Side-chain recognition at an antibody interface with a nucleoid-associated protein

The target is the bacterial nucleoid-associated protein DSM19430T_32540: MRGMNDMLRQAQQMQRKMTELQDQLGTRTVEATSGGGMVAVVCNGKQDILSIKIDPAAVDPSDVDMLQDLVLTAINEAIRQSKAMVEKEMGAITGGMKIPGLF

The starting antibody Fv, with heavy (H:) and light (L:) chains each numbered sequentially: VH: QVQLVQSGAEVKKPGASVKVSCKGSGYTFEDHTLHWVRQAPGQRLEWIGEIVVHVRRTYYNQKFKGRVTLTVDISASTAYMELSSLRSEDTAVYYCARQGMSESGDTFFTVWGQGTLVTVSS VL: DVVMTQSPLSLPVTPGEPASISCRSSQSLVNIQGLSRLNWYLQKPGQSPQLLIYGASNRFSGVPDRFSGSGSGTDFTLKISRVEAEDVGVYYCMQMRQLPLTFGQGTKVEIK

The predicted pose of the binder on its target:
């Protein structure tokens, strides 16, 4: 009975930390760049793209493929960093245990 | 601690290729863009290119277009720069450098490899 | 390409005296976010470059406070308030506004 009550207290503490993290995901951000910073993308912990900043030096109407590639690279990197940030913070709360269905 | 450790010095003949390695440690290798920079004797630093490691996307200085290839082996935490069709003008110290970023979005090179001397002589 | 021009290219100094290095770019280095995309590096003899100043005026962590950067647009200055023996080497400005990334010629600082 005491071992079960201790496990319940630990589970409740973990649940509270998870709820706090989930409430903060929309305000936690990452930034990724491509082309040495010619394109910068900001993404939050919910993987929403909050901004895309493109330096005019990246814009050449005769080479739209390069512009598209720079933007795509920065977006994909920002999304990956968002996932890694969330996974790292979740791992710190769970002690490395993966919880099915959580994010 | 974050480190970049490069392969040893190379001596090559004109027309050959060289492949310089750069091994990262102390951080998650694929989370950071890597740049390659060279310095010929008595000359300024010259940017060769960058690789956004996770997606393996590369951007090269036009001067090296067609002669340089940047690659990575993420499982080995190692980046490679291959330069082909070597000329005597390619004699230089080659550096890898990790891109850092400030909270305001400034970018810069914070961690540099020790450099790899490539000598091209007949 | 953005051309970076440093002045002077050689700067012999007396220990304890100030030093000033100029860097001029062929185009404005202010990006759409209002950031000055100019960095300063020091390459000590036989070493890899090390970051001193980023964003024209921000001292990188661990860099002594005798180093300061200023300027905007196309004209930038690195100042050393009191040069020490460990400050000898070649100083480079670098722009990261656009590809290709480019460096100045370098300014060799040496003790008289």
């Amino acid at each position: 009975m005491r071992g079960m009550n201790d496990m319940l207290r630990q589970a409740q503490q973990m649940q509270r930390k998870m709820t706090e993290l989930q409430d903060q995901l929309g305000t936690r951000t990452v930034e990724a760049t491509s082309g040495g910073g010619m394109v910068a993308v900001v993404c939050n912990g919910k993987q929403d793209i909050l901004s895309i900043k493109i330096d005019p030096a990246a814009v050449d109407p005769s080479d739209v493929d390069m512009l598209q590639d720079l933007v795509l690279t920065a977006i994909n990197e920002a999304i990956r960093q968002s996932k890694a940030m969330v996974e790292k913070e979740m791992g710190a709360i769970t002690g490395g245990m993966k919880i099915p269905g959580l994010f | 601690q974050v480190q970049l450790v490069q392969s040893g010095a190379e001596v090559k003949k004109p027309g050959a290729s060289v492949k310089v390695s750069c091994k990262g440690s102390g951080y998650t290798f694929e989370d950071h863009t890597l740049h390659w920079v060279r310095q010929a004797p008595g000359q300024r630093l010259e940017w060769i290119g960058e690789i956004v490691v996770h997606v393996r996307r590369t951007y090269y200085n036009q001067k090296f277009k067609g002669r340089v290839t940047l690659t990575v082996d993420i499982s080995a935490s190692t980046a490679y720069m291959e330069l082909s069709s070597l000329r005597s003008e390619d004699t230089a110290v080659y550096y890898c450098a990790r891109q850092g970023m400030s909270e305001s979005g400034d970018t810069f090179f914070t961690v540099w490899g020790q450099g790899t001397l490539v000598t091209v002589s007949s | 390409d953005v051309v970076m021009t440093q002045s002077p290219l050689s700067l012999p100094v007396t220990p304890g005296e100030p030093a000033s290095i100029s860097c001029r770019s062929s185009q404005s280095l202010v990006n759409i976010q209002g950031l000055s995309r100019l960095n300063w590096y020091l390459q000590k003899p036989g070493q890899s470059p090390q970051l001193l100043i980023y964003g024209a005026s921000n001292r990188f962590s661990g860099v002594p406070d005798r180093f300061s950067g200023s300027g905007s647009g196309t004209d930038f200055t690195l100042k050393i308030s009191r040069v020490e023996a460990e400050d000898v080497g070649v100083y480079y400005c670098m722009q990261m506004r656009q590809l290709p990334l480019t460096f100045g010629q370098g300014t060799k600082v040496e003790i008289k």

All structures and binding outcomes here are computed predictions, not experimental measurements.

The first step is L:L99Y in CDR-L3, and the predicted result is weaker binding than the starting design, which remains the incumbent. The leucine rests against target G35 and M38, whereas the tyrosine variant cannot be placed reliably. A larger, more polar ring probably fits this spot poorly.

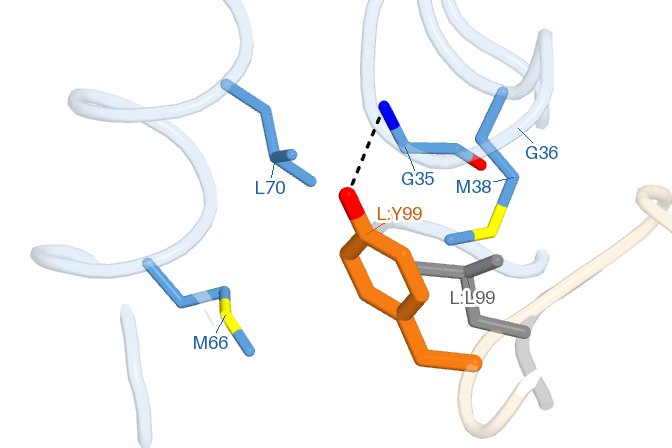
L:L99Y with target G35, G36, M38, M66 and L70, showing the old side chain in gray, the new in orange and the target residues in blue. Here and below, any dashes link polar atoms that lie close in one sampled model; a bond that most other predictions lack is treated as absent in the text.

With H:Q99H in place in CDR-H3, the binder is expected to underperform the incumbent. The glutamine hydrogen-bonds to target T33, and with histidine the pose becomes uncertain. The ring may be unable to put a polar atom where the flexible amide does.

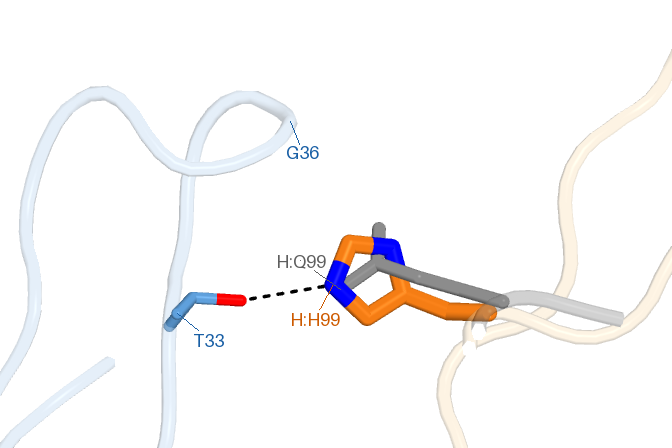
H:Q99H with target T33 and G36.

H:G105R, also in CDR-H3, is predicted to reduce affinity relative to the incumbent. The glycine only grazes target E31. An arginine could in principle pair with that acid, but no dependable complex emerges, perhaps because the loop needs glycine's small size or flexibility.

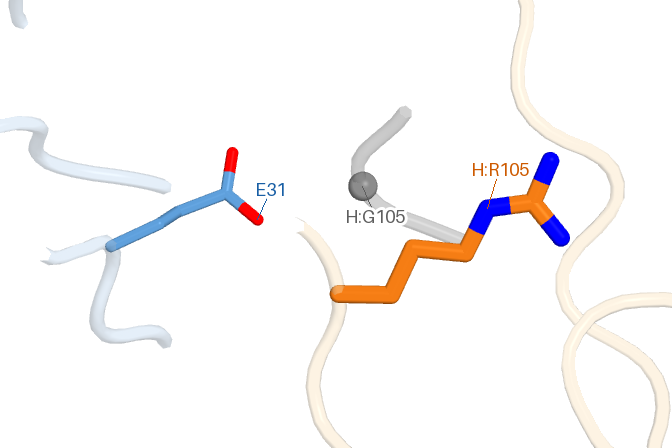
H:G105R with target E31.

For this binder, H:T33N in CDR-H1 helps predicted binding. The threonine has no consistent partner, while the asparagine hydrogen-bonds to the backbone of target T33, in a strand. H:Y59 also gains contact with target S34. The amide seems to reach a backbone group that the shorter threonine cannot, and the mutation is carried forward.

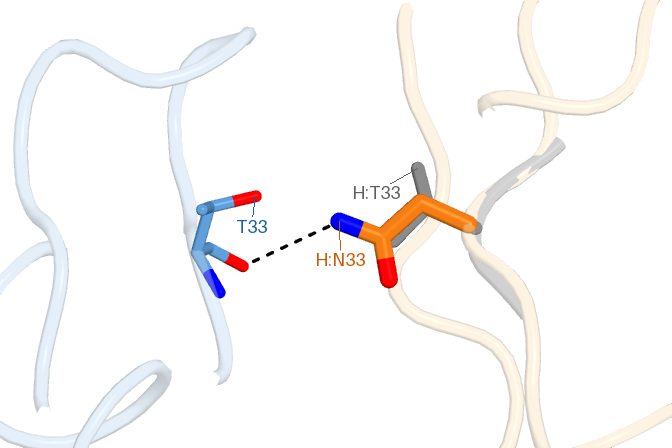
H:T33N with target T33.

Next to the new incumbent, the H:E50Y variant binds far worse in the prediction. This CDR-H2 glutamate lies against target G35 and hydrogen-bonds to the backbone of both G35 and G36. Tyrosine gives no trustworthy pose. A glycine loop offers little but backbone, and a bulky ring probably cannot reproduce the carboxylate's hold on it.

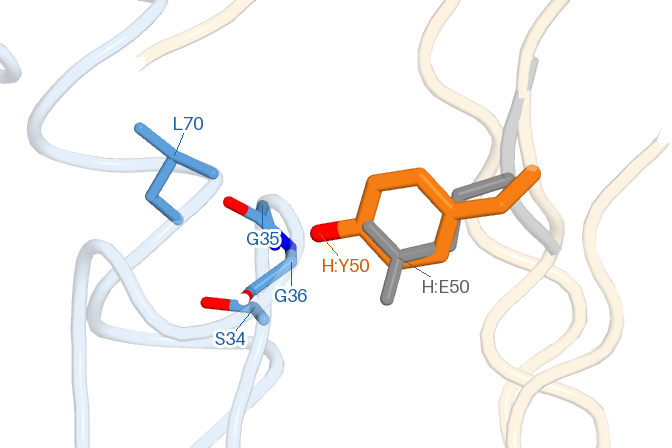
H:E50Y, laid onto the earlier design's pose, with target S34, G35, G36 and L70.

For H:T107L in CDR-H3, the computed verdict is better binding. The threonine's hydrogen bond to the backbone of target G36 gives way to leucine packing against target T33. L:R37 and L:M96 lose their own contacts with G36, while H:Y59 gains one with target G35. Nonpolar contact with the strand appears to outweigh these losses, and the variant becomes the incumbent.

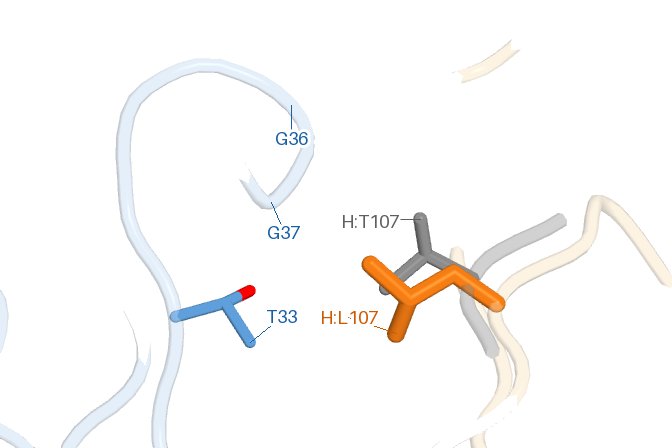
H:T107L with target T33, G36 and G37.

With L:Q98W in CDR-L3, the binder is predicted to fall far short of the incumbent. The glutamine fits against target M38 and A57, but the tryptophan variant has no well-defined placement. Although both partners are nonpolar, there may be too little room for an indole.

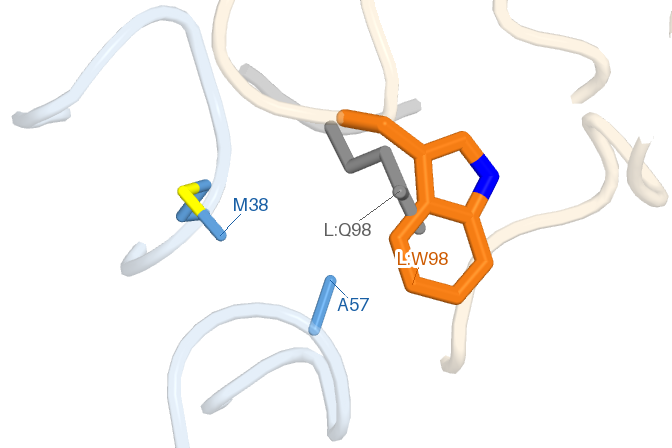
L:Q98W with target M38 and A57.

H:R57T in CDR-H2 is predicted to leave affinity about level with the incumbent's. The arginine forms a salt bridge with target D69 and leans on T73 in the same helix. Threonine gives up the bridge but keeps the packing and hydrogen-bonds to T73. Meanwhile H:Y59 loses its bond to T73, and L:I32 meets target I54. The gains and losses plausibly cancel, and the incumbent keeps its arginine.

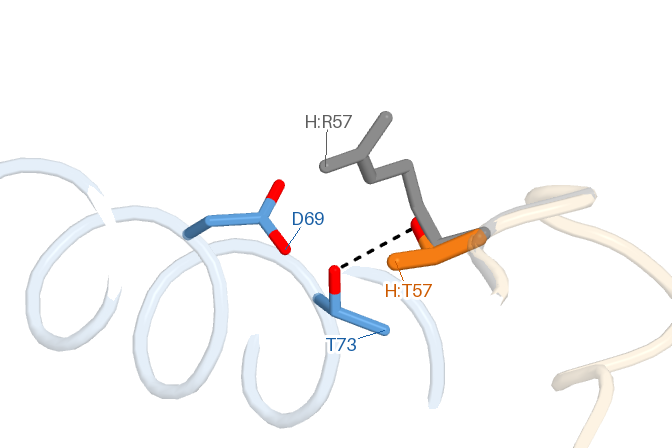
H:R57T with target D69 and T73.

In CDR-H3, H:M101H greatly hinders modelled binding. The methionine lies against target E31, and with histidine the complex is no longer predicted with confidence. A short, rigid ring may be unable to follow the glutamate as a long, flexible chain can.

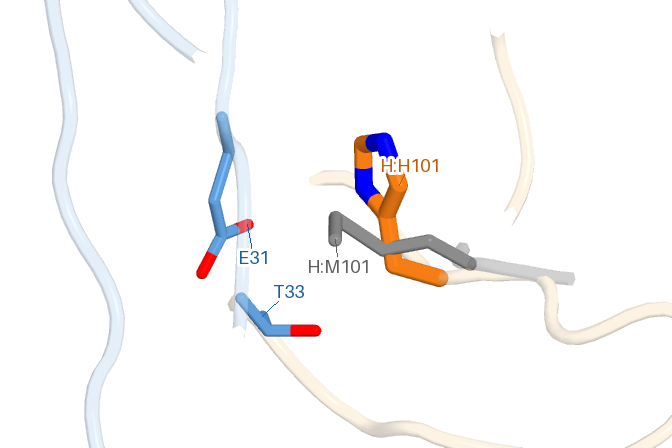
H:M101H with target E31 and T33.

Beside the incumbent, the H:N33P variant is expected to bind far worse. In the incumbent, the asparagine hydrogen-bonds to both the backbone and the side chain of target T33, a residue that proline scarcely reaches. The missing bonds are a likely cause, though proline may also strain CDR-H1.

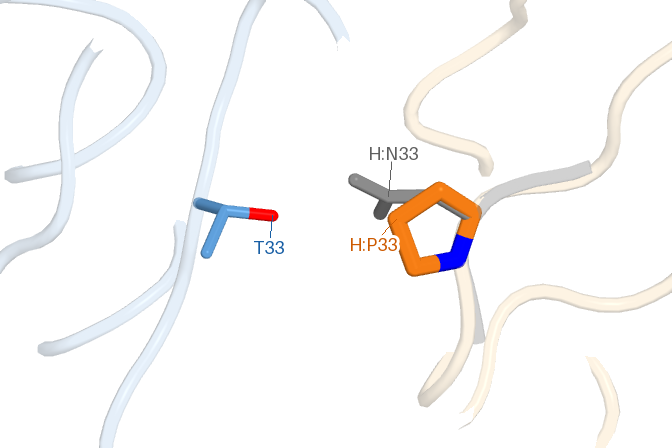
H:N33P with target T33.

The next step pairs H:N33H with H:R57S, and the predicted result is much weaker binding. Histidine keeps the bond to the backbone of target T33 but loses the one to its side chain. Serine exchanges the salt bridge with target D69 for a hydrogen bond to target T73, and H:Y59 parts from target S34. Threonine made a similar exchange without evident cost, which casts suspicion on the histidine, but neither mutation is tested alone.

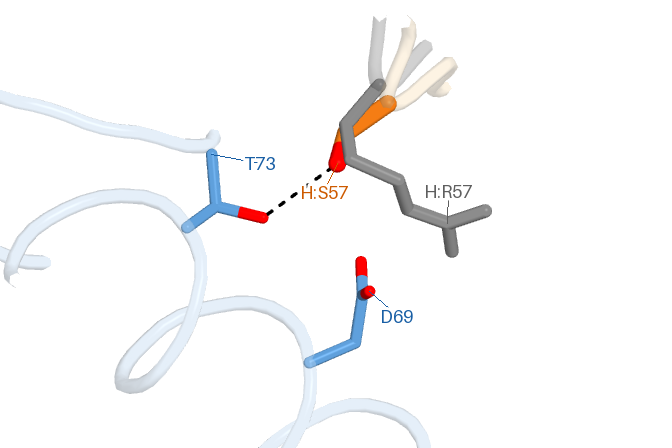
H:R57S with target D69 and T73.

With H:N33H and H:E50Q together, the binder is computed to lag far behind the incumbent. The original residues hydrogen-bond to target T33, G35 and G36, and the double variant yields no reliable pose. Disturbing neighboring polar anchors may loosen the whole strand and loop, although each mutation's share is unknown.

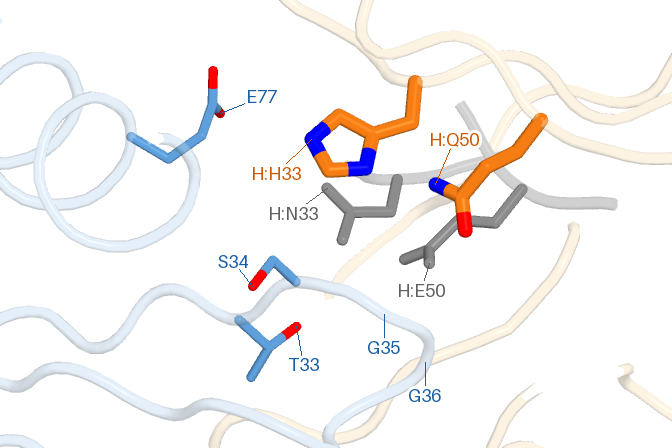
H:E50Q and H:N33H with target T33, S34, G35, G36 and E77.

H:V52H in CDR-H2, compared with the incumbent, is predicted to lower affinity. The valine touches target T73 and E77. Histidine packs against target S34 and T73 and hydrogen-bonds to E77, while H:Y59 gains a bond to the backbone of target D69. However, H:N33 loses both bonds to target T33, and H:Y59 loses contact with S34. The larger ring seems to win its contacts at its neighbors' expense.

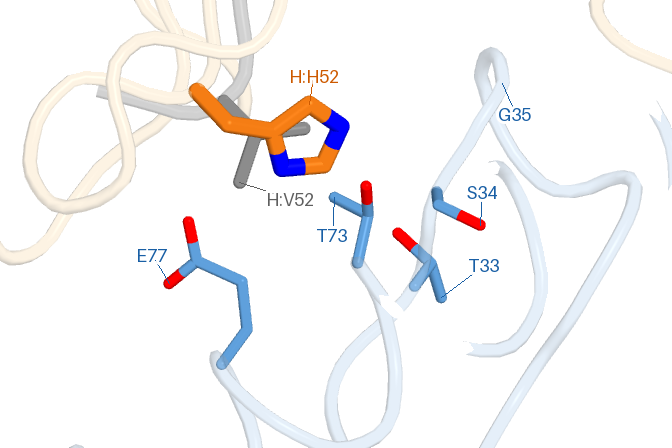
H:V52H with target T33, S34, G35, T73 and E77.

For this binder, the CDR-H2 pair H:H54G and H:R57K greatly helps predicted binding. The histidine rests on target R80, whereas glycine only brushes E77 and R80. Lysine preserves the arginine's salt bridge with target D69 and its contact with T73. Nearby, H:E30 now packs against R80, and the backbone of H:D31 hydrogen-bonds to target Q81, although that aspartate comes close to the like-charged E77. H:Y59 loses contact with target S34 and G35. Removing the ring may let CDR-H1 settle against the helix, but the gain cannot be assigned to either mutation alone. Both are carried forward.

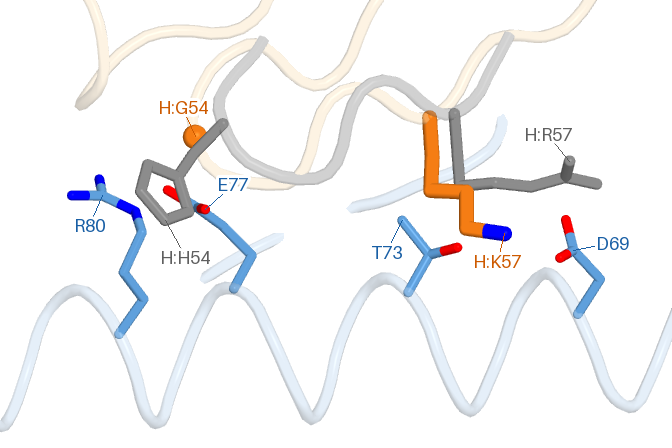
H:R57K and H:H54G with target D69, T73, E77 and R80.

Next to this incumbent, the H:G54K variant is modelled as binding far worse. The glycine makes only glancing contact with target E77 and R80, and lysine leaves the pose unresolved. Crowding against the helix is a plausible reason, perhaps compounded by repulsion from R80.

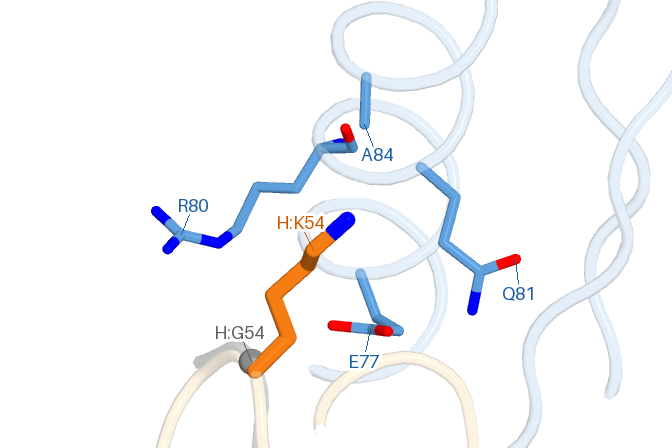
H:G54K with target E77, R80, Q81 and A84.

For H:M101R, the prediction is about the same binding as the incumbent. Arginine retains the methionine's packing against target E31 and adds a salt bridge to it. Taken with the histidine result, this suggests that length and flexibility matter more here than charge. The methionine stays.

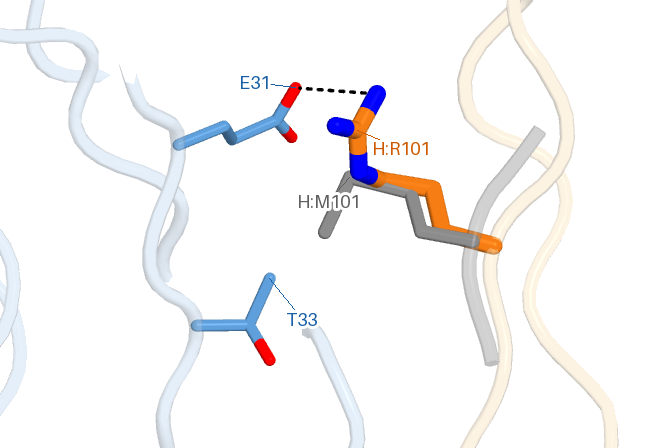
H:M101R with target E31 and T33.

The best design of the series carries H:T33N, H:H54G, H:R57K and H:T107L. Its interface is modelled with confidence, and it is predicted to bind far better than the start.

Its sequence is: VH: QVQLVQSGAEVKKPGASVKVSCKGSGYTFEDHNLHWVRQAPGQRLEWIGEIVVGVRKTYYNQKFKGRVTLTVDISASTAYMELSSLRSEDTAVYYCARQGMSESGDLFFTVWGQGTLVTVSS VL: DVVMTQSPLSLPVTPGEPASISCRSSQSLVNIQGLSRLNWYLQKPGQSPQLLIYGASNRFSGVPDRFSGSGSGTDFTLKISRVEAEDVGVYYCMQMRQLPLTFGQGTKVEIK

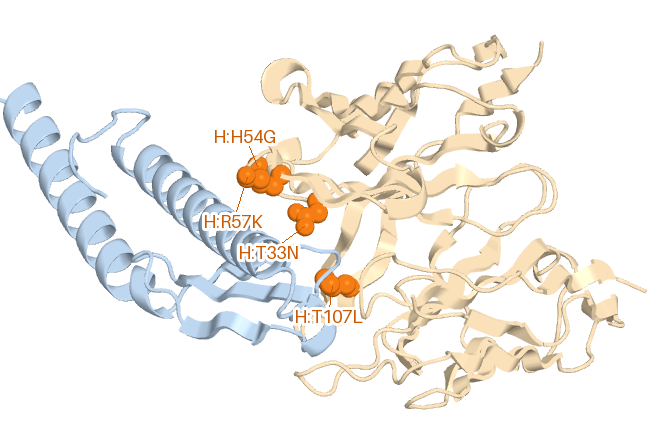
The whole final complex, with the target in pale blue, the binder in pale orange and the side chains that differ from the start as orange spheres.

Along the target's strand and glycine loop, from E31 to G36, the predictions favor closely fitted polar groups flanked by packing. Amides at H:N33 and H:Q99 bond to target T33, the carboxylate of H:E50 holds the loop backbone, and H:L107 supplies nonpolar contact. H:101 suits a long, flexible chain, either methionine or arginine.

Along the target helix from M66 to Q81, the favored design has H:Y59 for both packing and hydrogen bonding, compact valines at H:52 and H:55, and H:E30 and H:D31 against target R80. Glycine at H:54 with lysine at H:57 is the best combination tried, although the salt bridge to target D69 appears replaceable. On the light chain, L:R97 pairs with target D55, while the medium-sized L:Q98 and L:L99 cover target M38.

The predictions disfavor aromatic replacements at H:50, H:52, H:99, H:101, L:98 and L:99, proline at H:33, and long cationic chains in place of H:G54 or H:G105. They also argue against gaining a new contact at the cost of the hydrogen bonds to target T33.